# Substitutions in a minibinder against a *Weissella kandleri* acetyltransferase

The target was the [ribosomal protein bS18]-alanine N-acetyltransferase of *Weissella kandleri*, possibly represented here by one domain. Its binding site spanned a helix and neighbouring strands and loops. All structures and binding outcomes came from prediction, not measurement.

Target sequence: MMNYQFTTQVAAADLTRITEQAYQHDGWTRQVYEQDLKQATSRYLALRVNGEIIAFLGASWVLDEFSVTNLAVLPVWQGHHLGETLLRETIQRLPQGTRLLLEVRPSNQKAVALYEKIGFQTYFMRPKYYHNPIEDAYLMDYTIK

Starting binder, 78 residues: MAEITEEEYREKQFKWLVRELVKGLRMLKKNDTPELRKSVIEIVDSLINNLKSDPNPDPDQKEMLKKLEALKEELKKQ

A model of the two together, with the target as the first chain:
């Protein structure tokens, strides 16, 4: 039985550590997380096991729009549906009518499949959004009913 | 390696917050509620904080900061 706890209290060091391991040196730096944590619009939800943050979802929430900026799970904890767990708990904590938005590489089939399973749909395709390598982005959304 | 600098983060956030402010002000014009008004004030605060975080502000940014502060005070009166 996996014994994790949700927390909204996160530190830039923890977010950076998870990002570096999950993205192999791609993703936000510590300095960017430090900046984001200062924003009143920022929202973070994380999973903690034995005092350690092991996965998190970061977002910006303005008006009726909740833009997911990061969803990362430590590699050793992947395969336990923790990304889905974070996203579903986030949805449960948001008001009905809130529109969640995100960008994802079409080639990231695992993430796309997860978002579609939850109910996200692609509403736009932004050409050459990603650069290393160059790839379009699916812009996906889901409105809480 | 794709990375984002503090300056790039600031610029991306600024553009996004401006779009959200325009949307929020339009929504207030249609249906002004205390909850919506508070949200729009938070957007203005986020823009103010974003501009204040720039270590090298130019005159246009200083002018915009003054306008945002004035807008914040107008929103709080209503």
């Amino acid at each position: 039985m996996m014994n994790y706890q949700f927390t909204t209290q996160v530190a830039a060091a923890d977010l950076t550590r998870i990002t570096e391991q999950a993205y192999q040196h791609d993703g936000w730096t510590r300095q960017v997380y430090e900046q984001d944590l200062k924003q009143a619009t920022s929202r973070y939800l994380a999973l903690r096991v034995n005092g350690e943050i092991i996965a998190f979802l970061g977002a910006s929430w303005v008006l009726d729009e909740f833009s997911v900026t990061n969803l990362a799970v430590l590699p050793v904890w992947q395969g336990h549906h923790l990304g889905e767990t974070l996203l579903r708990e986030t949805i449960q904590r948001l008001p009905q009518g809130t529109r969640l938005l995100l960008e994802v590489r079409p080639s990231n089939q695992k993430a796309v499949a997860l978002y579609e399973k939850i109910g996200f749909q692609t509403y736009f395709m932004r050409p050459k959004y990603y650069h290393n390598p160059i790839e379009d982005a699916y812009l996906m959304d889901y409105t809480i009913k | 390696m794709a990375e984002i600098t503090e300056e790039e983060y600031r610029e991306k956030q600024f553009k996004w917050l401006v779009r959200e402010l325009v949307k929020g002000l339009r929504m207030l014009k249609k249906n002004d509620t205390p909850e919506l008004r508070k949200s729009v004030i938070e957007i203005v605060d986020s823009l103010i904080n974003n501009l204040k975080s720039d270590p090298n502000p130019d005159p246009d940014q200083k002018e915009m900061l003054k306008k945002l502060e004035a807008l914040k005070e107008e929103l709080k009166k209503q």

Initially, the binder's Y9 lay against target W28, V32, Q35 and D36, while binder W16, E20, K23 and I43 gathered around target V62 to E65. Each mutant was made from, and compared with, the parent sequence, meaning the best binder up to that point.

## 1. W16K+S46I

This pair left predicted binding essentially unchanged. In the binder's first helix, tryptophan had rested against target S60 and V62, whereas lysine hydrogen-bonded to target S67, perhaps trading nonpolar contact for a polar bond. I46, in the second helix, remained peripheral.

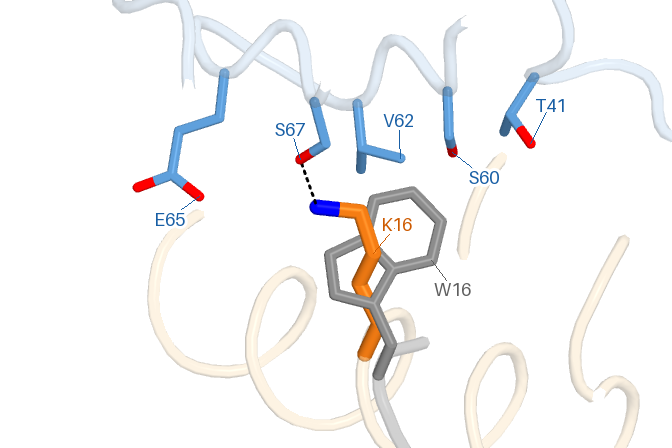
W16K near target S60, V62 and S67, with the old side chain gray, the new one orange and target residues blue. These views use one predicted model apiece and draw its polar contacts as dashes; the text follows the consensus of the predictions, so the two can differ.

## 2. L17N+M27I

The mutant was predicted to bind far more weakly and could not be placed reliably. The original first-helix residues had only grazed target V62 and L63, so contacts explained little. Asparagine and isoleucine may have suited the helix less well.

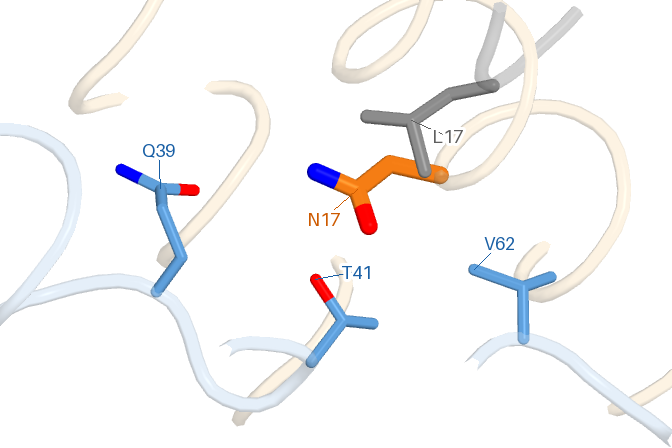
L17N with target Q39, T41 and V62.

## 3. Y9R+S39V

Predicted binding was sharply reduced, and no dependable binding mode emerged. Binder Y9 had covered target W28, V32 and Q35 and hydrogen-bonded to D36, whereas binder S39 had merely brushed target L63. Losing the aromatic ring was the likelier cause, though it was not tested alone.

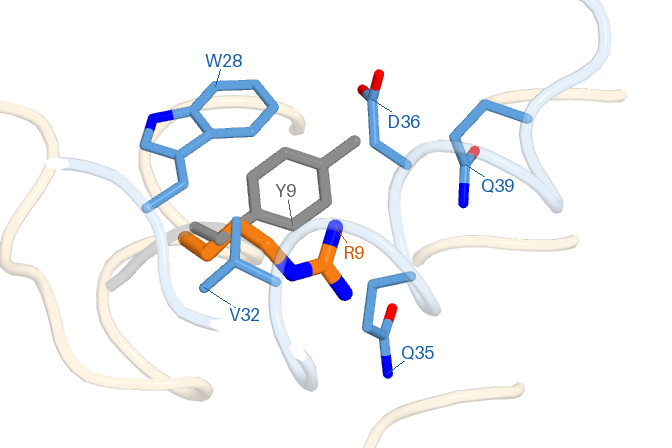
Y9R on the earlier pose, with target W28, V32, Q35 and D36.

## 4. M1G

M1G was predicted to weaken binding. The binder's N-terminal methionine had made no persistent contact, and glycine only skimmed target D26, so the contacts did not account for the loss.

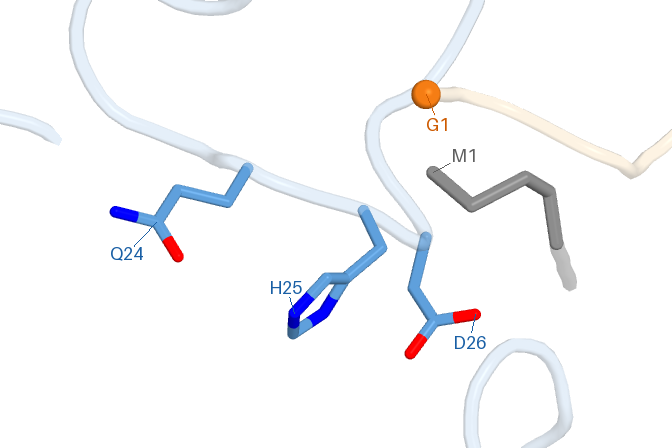
M1G near target Q24, H25 and D26.

## 5. E20Y+S53Q

Predicted binding stayed about level. Tyrosine removed a first-helix negative charge beside target E65, hydrogen-bonded to that residue and lay against target V62 and L63. Binder Q53 stayed marginal. The seemingly better chemistry brought no net gain in this pairing.

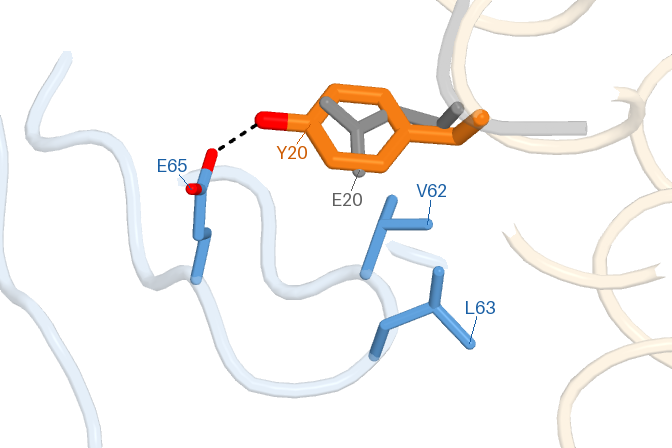
E20Y beside target V62, L63 and E65.

## 6. E20L+K23G

Together these substitutions were predicted to weaken binding greatly, leaving the complex without a trustworthy arrangement. Binder K23 had contacted target L63 and formed salt bridges with D64 and E65. Glycine can do neither and destabilizes helices, making it the more plausible culprit, although E20L could not be excluded.

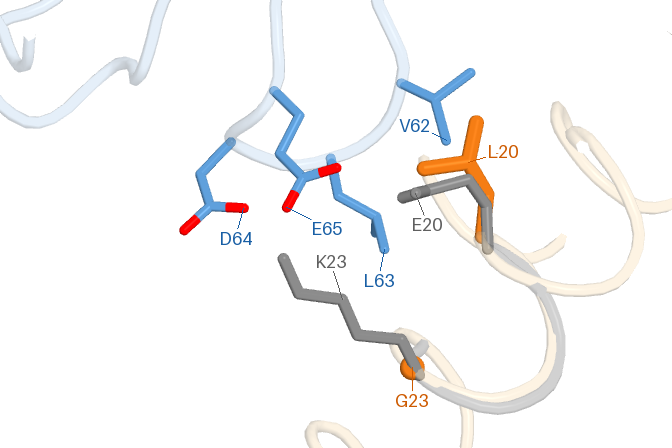
E20L+K23G on the earlier pose, with target V62, L63, D64 and E65.

## 7. R10L+W16Y

This mutant was predicted to bind more tightly and became the parent sequence. Tyrosine kept the contact with target V62 and added a hydrogen bond to E65, plausibly suiting a site where nonpolar and acidic groups adjoin. Leucine lightly touched target V32 and Q35, where arginine had made no lasting contact.

The binder also shifted: its M1 and A2 reached target L71, while its K23 lost the salt bridge to target E65. Neither substitution could be credited alone.

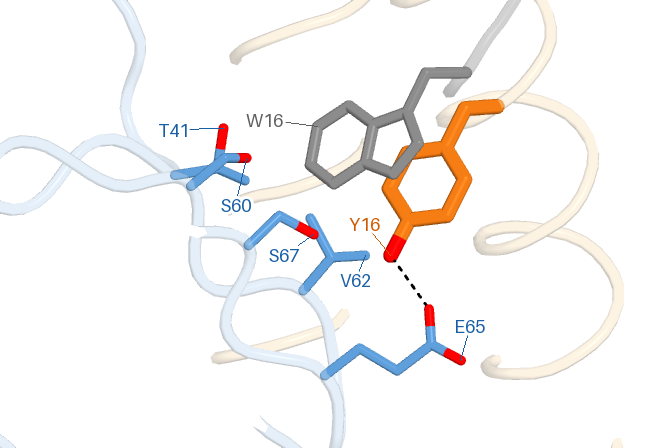
W16Y among target S60, V62, E65 and S67.

## 8. M1I

Predicted binding was greatly reduced by M1I. Isoleucine still contacted target L71, but binder I4 lost target E103, and binder Q13 lost its hydrogen bond to target S60. The branched side chain may have seated the terminus less well than flexible methionine.

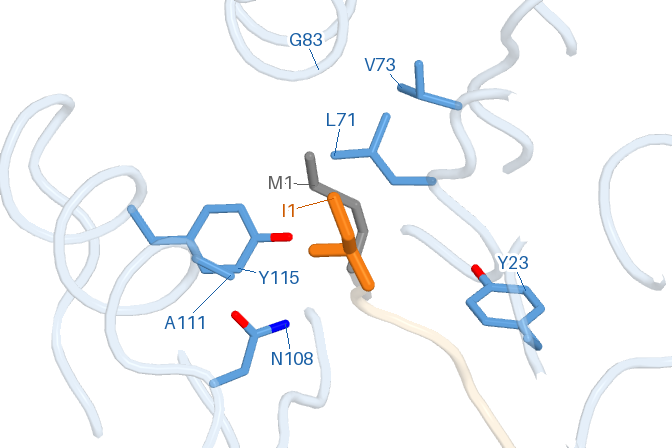
M1I near target Y23, L71 and Y115.

## 9. A2K

A2K made little difference to predicted binding. Binder A2 had made backbone hydrogen bonds with target Y23, L71 and Y115. In a shifted pose, lysine instead lay against target Y129 and bonded to its backbone, suggesting that the terminal loop had comparable alternative placements.

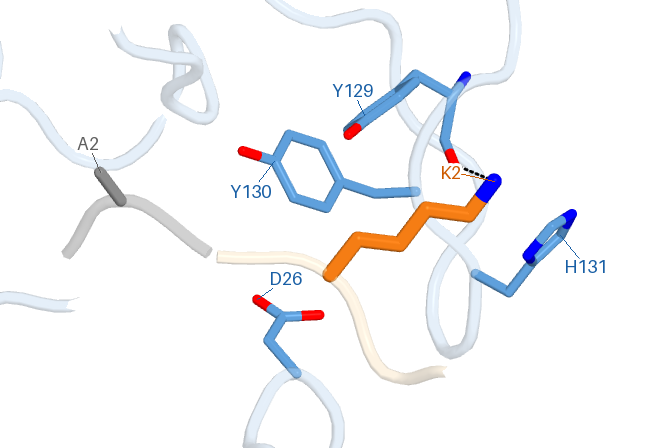
A2K near target D26, Y129 and Y130.

## 10. E42L+D45Y

These second-helix substitutions were predicted to weaken binding severely. Leucine retained contact with target A40 but could not reproduce glutamate's salt bridge to target R43, and tyrosine found no stable partner. The pose moved, and binder A2 lost its bonds to target Y23 and L71. The missing charge pair probably contributed.

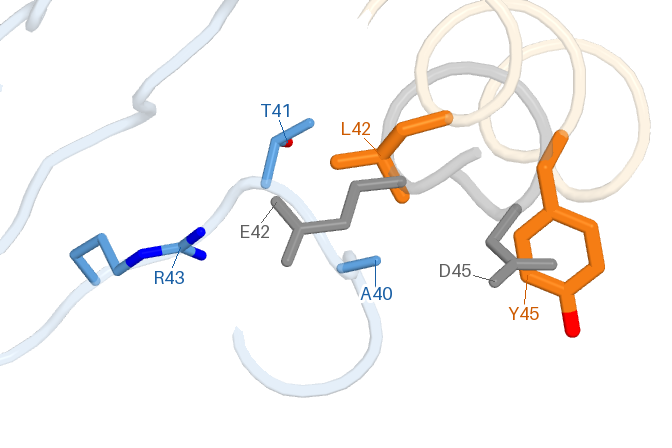
E42L+D45Y with target A40, T41 and R43.

## 11. E20K

Predicted binding was improved by E20K, which was carried forward. Lysine preserved the contacts with target V62 and L63 while replacing a like-charge encounter with a salt bridge to target E65, a likely source of the gain. The binder also repositioned, its A2 moving onto target Y129 and Y130 and its E6 hydrogen-bonding to target Q35.

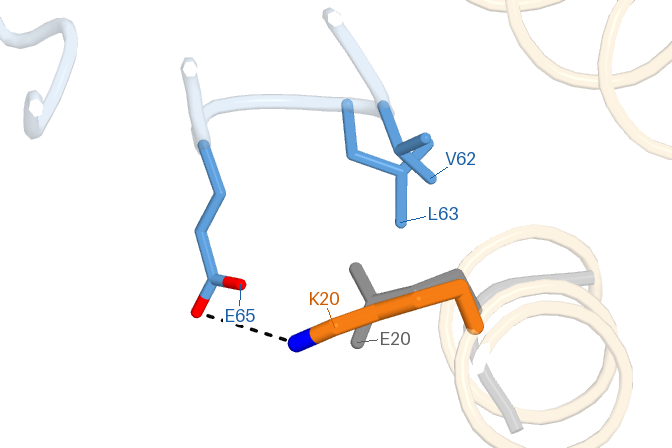
E20K alongside target V62, L63 and E65.

## 12. E6D+E42L

The mutant was predicted to bind more weakly. The shorter aspartate, early in the first helix, left target Q35 for T29 and V32, and binder I4 lost target W28. L42 again lacked the salt bridge to target R43. That recurring loss suggested the glutamate mattered, although E42L was never tested alone.

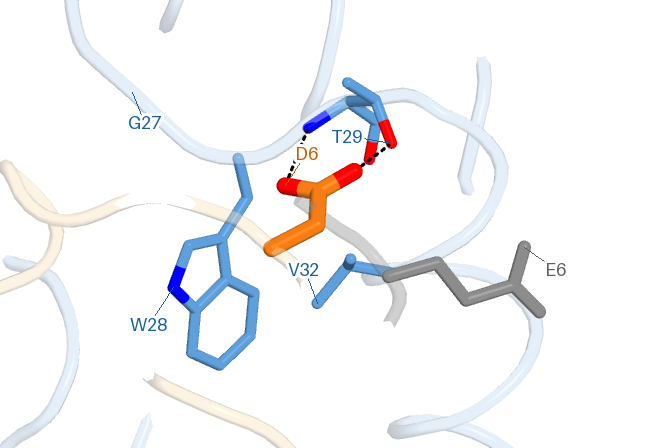
E6D with target W28, T29 and V32.

## 13. E6L+K20M

This combination was predicted to strengthen binding and became the parent sequence. Leucine gave up the hydrogen bond to target Q35 but lay against both Q31 and Q35. Methionine gave up the salt bridge yet contacted target V62, L63 and E65. Binder S46 and N49 gained hydrogen bonds to target Q39 as binder Q13 lost its own.

Nonpolar contact apparently could stand in for these polar bonds, though the substitutions' separate contributions remained unknown.

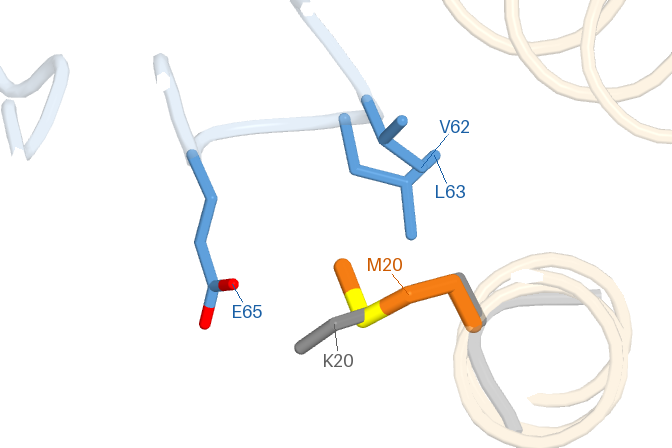
K20M with target V62, L63 and E65.

## 14. M27R

With M27R, predicted binding was effectively unchanged. Methionine had only brushed target L63, whereas arginine formed a salt bridge with target D64. Binder K23 lost its own bridge to that aspartate, so one charge pair seemed simply to replace another.

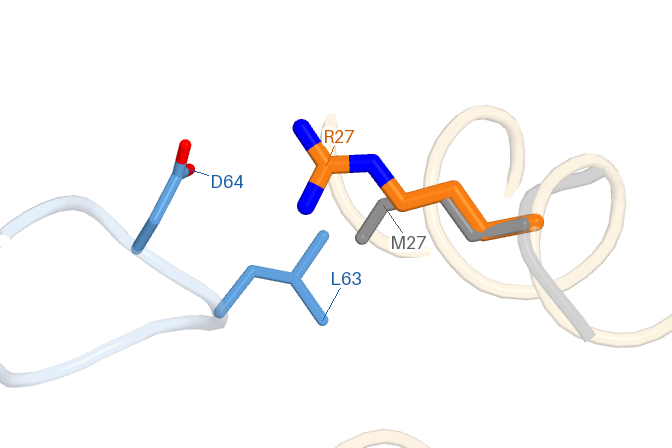
M27R near target L63 and D64.

## 15. E3Q+Y16K

The pair was predicted to weaken binding substantially. Glutamine, in the terminal loop, kept the backbone bond to target D26. Lysine again bonded to target S67, abandoning tyrosine's contacts with V62 and E65, and binder E42 and S46 lost contacts with target A40 and Q39.

Lysine had been tolerated in mutant 1, but there it replaced tryptophan, which had no bond to target E65. Tyrosine may have been costlier to lose, although E3Q could also have contributed.

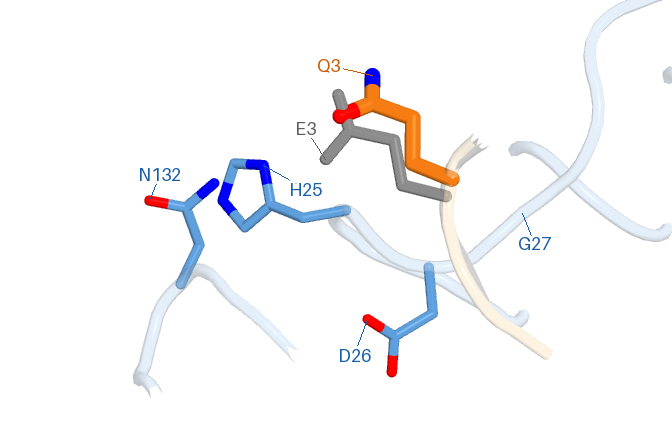
E3Q near target H25, D26 and G27.

## 16. N49S+N50L

Predicted binding was about the same. In the second helix, serine lost asparagine's contact with target K38 but hydrogen-bonded to target Q35 and Q39, while leucine settled against Q39. This polar edge apparently accepted alternative side chains.

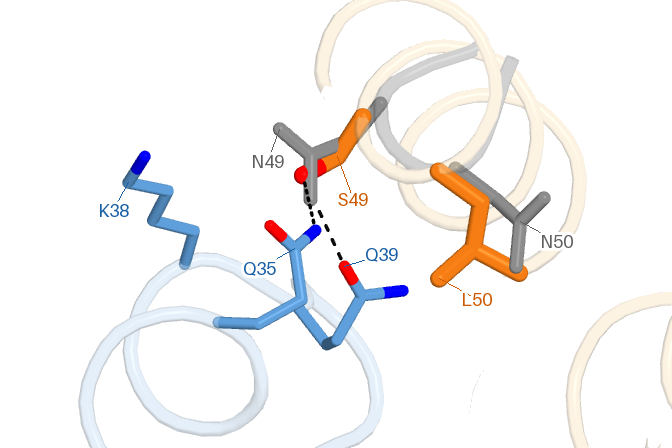
N49S+N50L with target Q35, K38 and Q39.

## The resulting design

Mutant 13 was the best overall, differing from the start by E6L+R10L+W16Y+E20M. It had a confidently modelled interface and was predicted to bind far more tightly than the starting binder.

Final sequence: MAEITLEEYLEKQFKYLVRMLVKGLRMLKKNDTPELRKSVIEIVDSLINNLKSDPNPDPDQKEMLKKLEALKEELKKQ

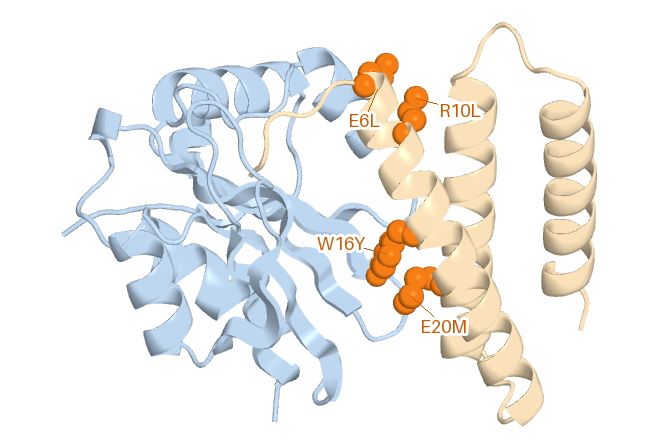
The final complex, with the target pale blue, the binder pale orange and side chains differing from the start as orange spheres.

## What the target wants from a binder

Around target W28 and the Q31 to D36 helix, the predictions favored designs with tyrosine at binder position 9, flanked by leucines at 6 and 10. At target V62 to E65, they favored a hydrogen-bonding aromatic at binder 16, methionine or lysine rather than glutamate at 20, and lysine at 23 to pair with target D64. Binder I43 supplied further nonpolar contact there.

On the second helix, the favored designs kept binder E42 opposite target R43, with polar residues at binder 46 and 49 near target Q39. Methionine outperformed both glycine and isoleucine at binder position 1.

The predictions argued against pairs that removed binder Y9, Y16, L17, K23 or E42, although none of those losses was isolated. They also gave no reward for a new salt bridge that merely displaced an existing one.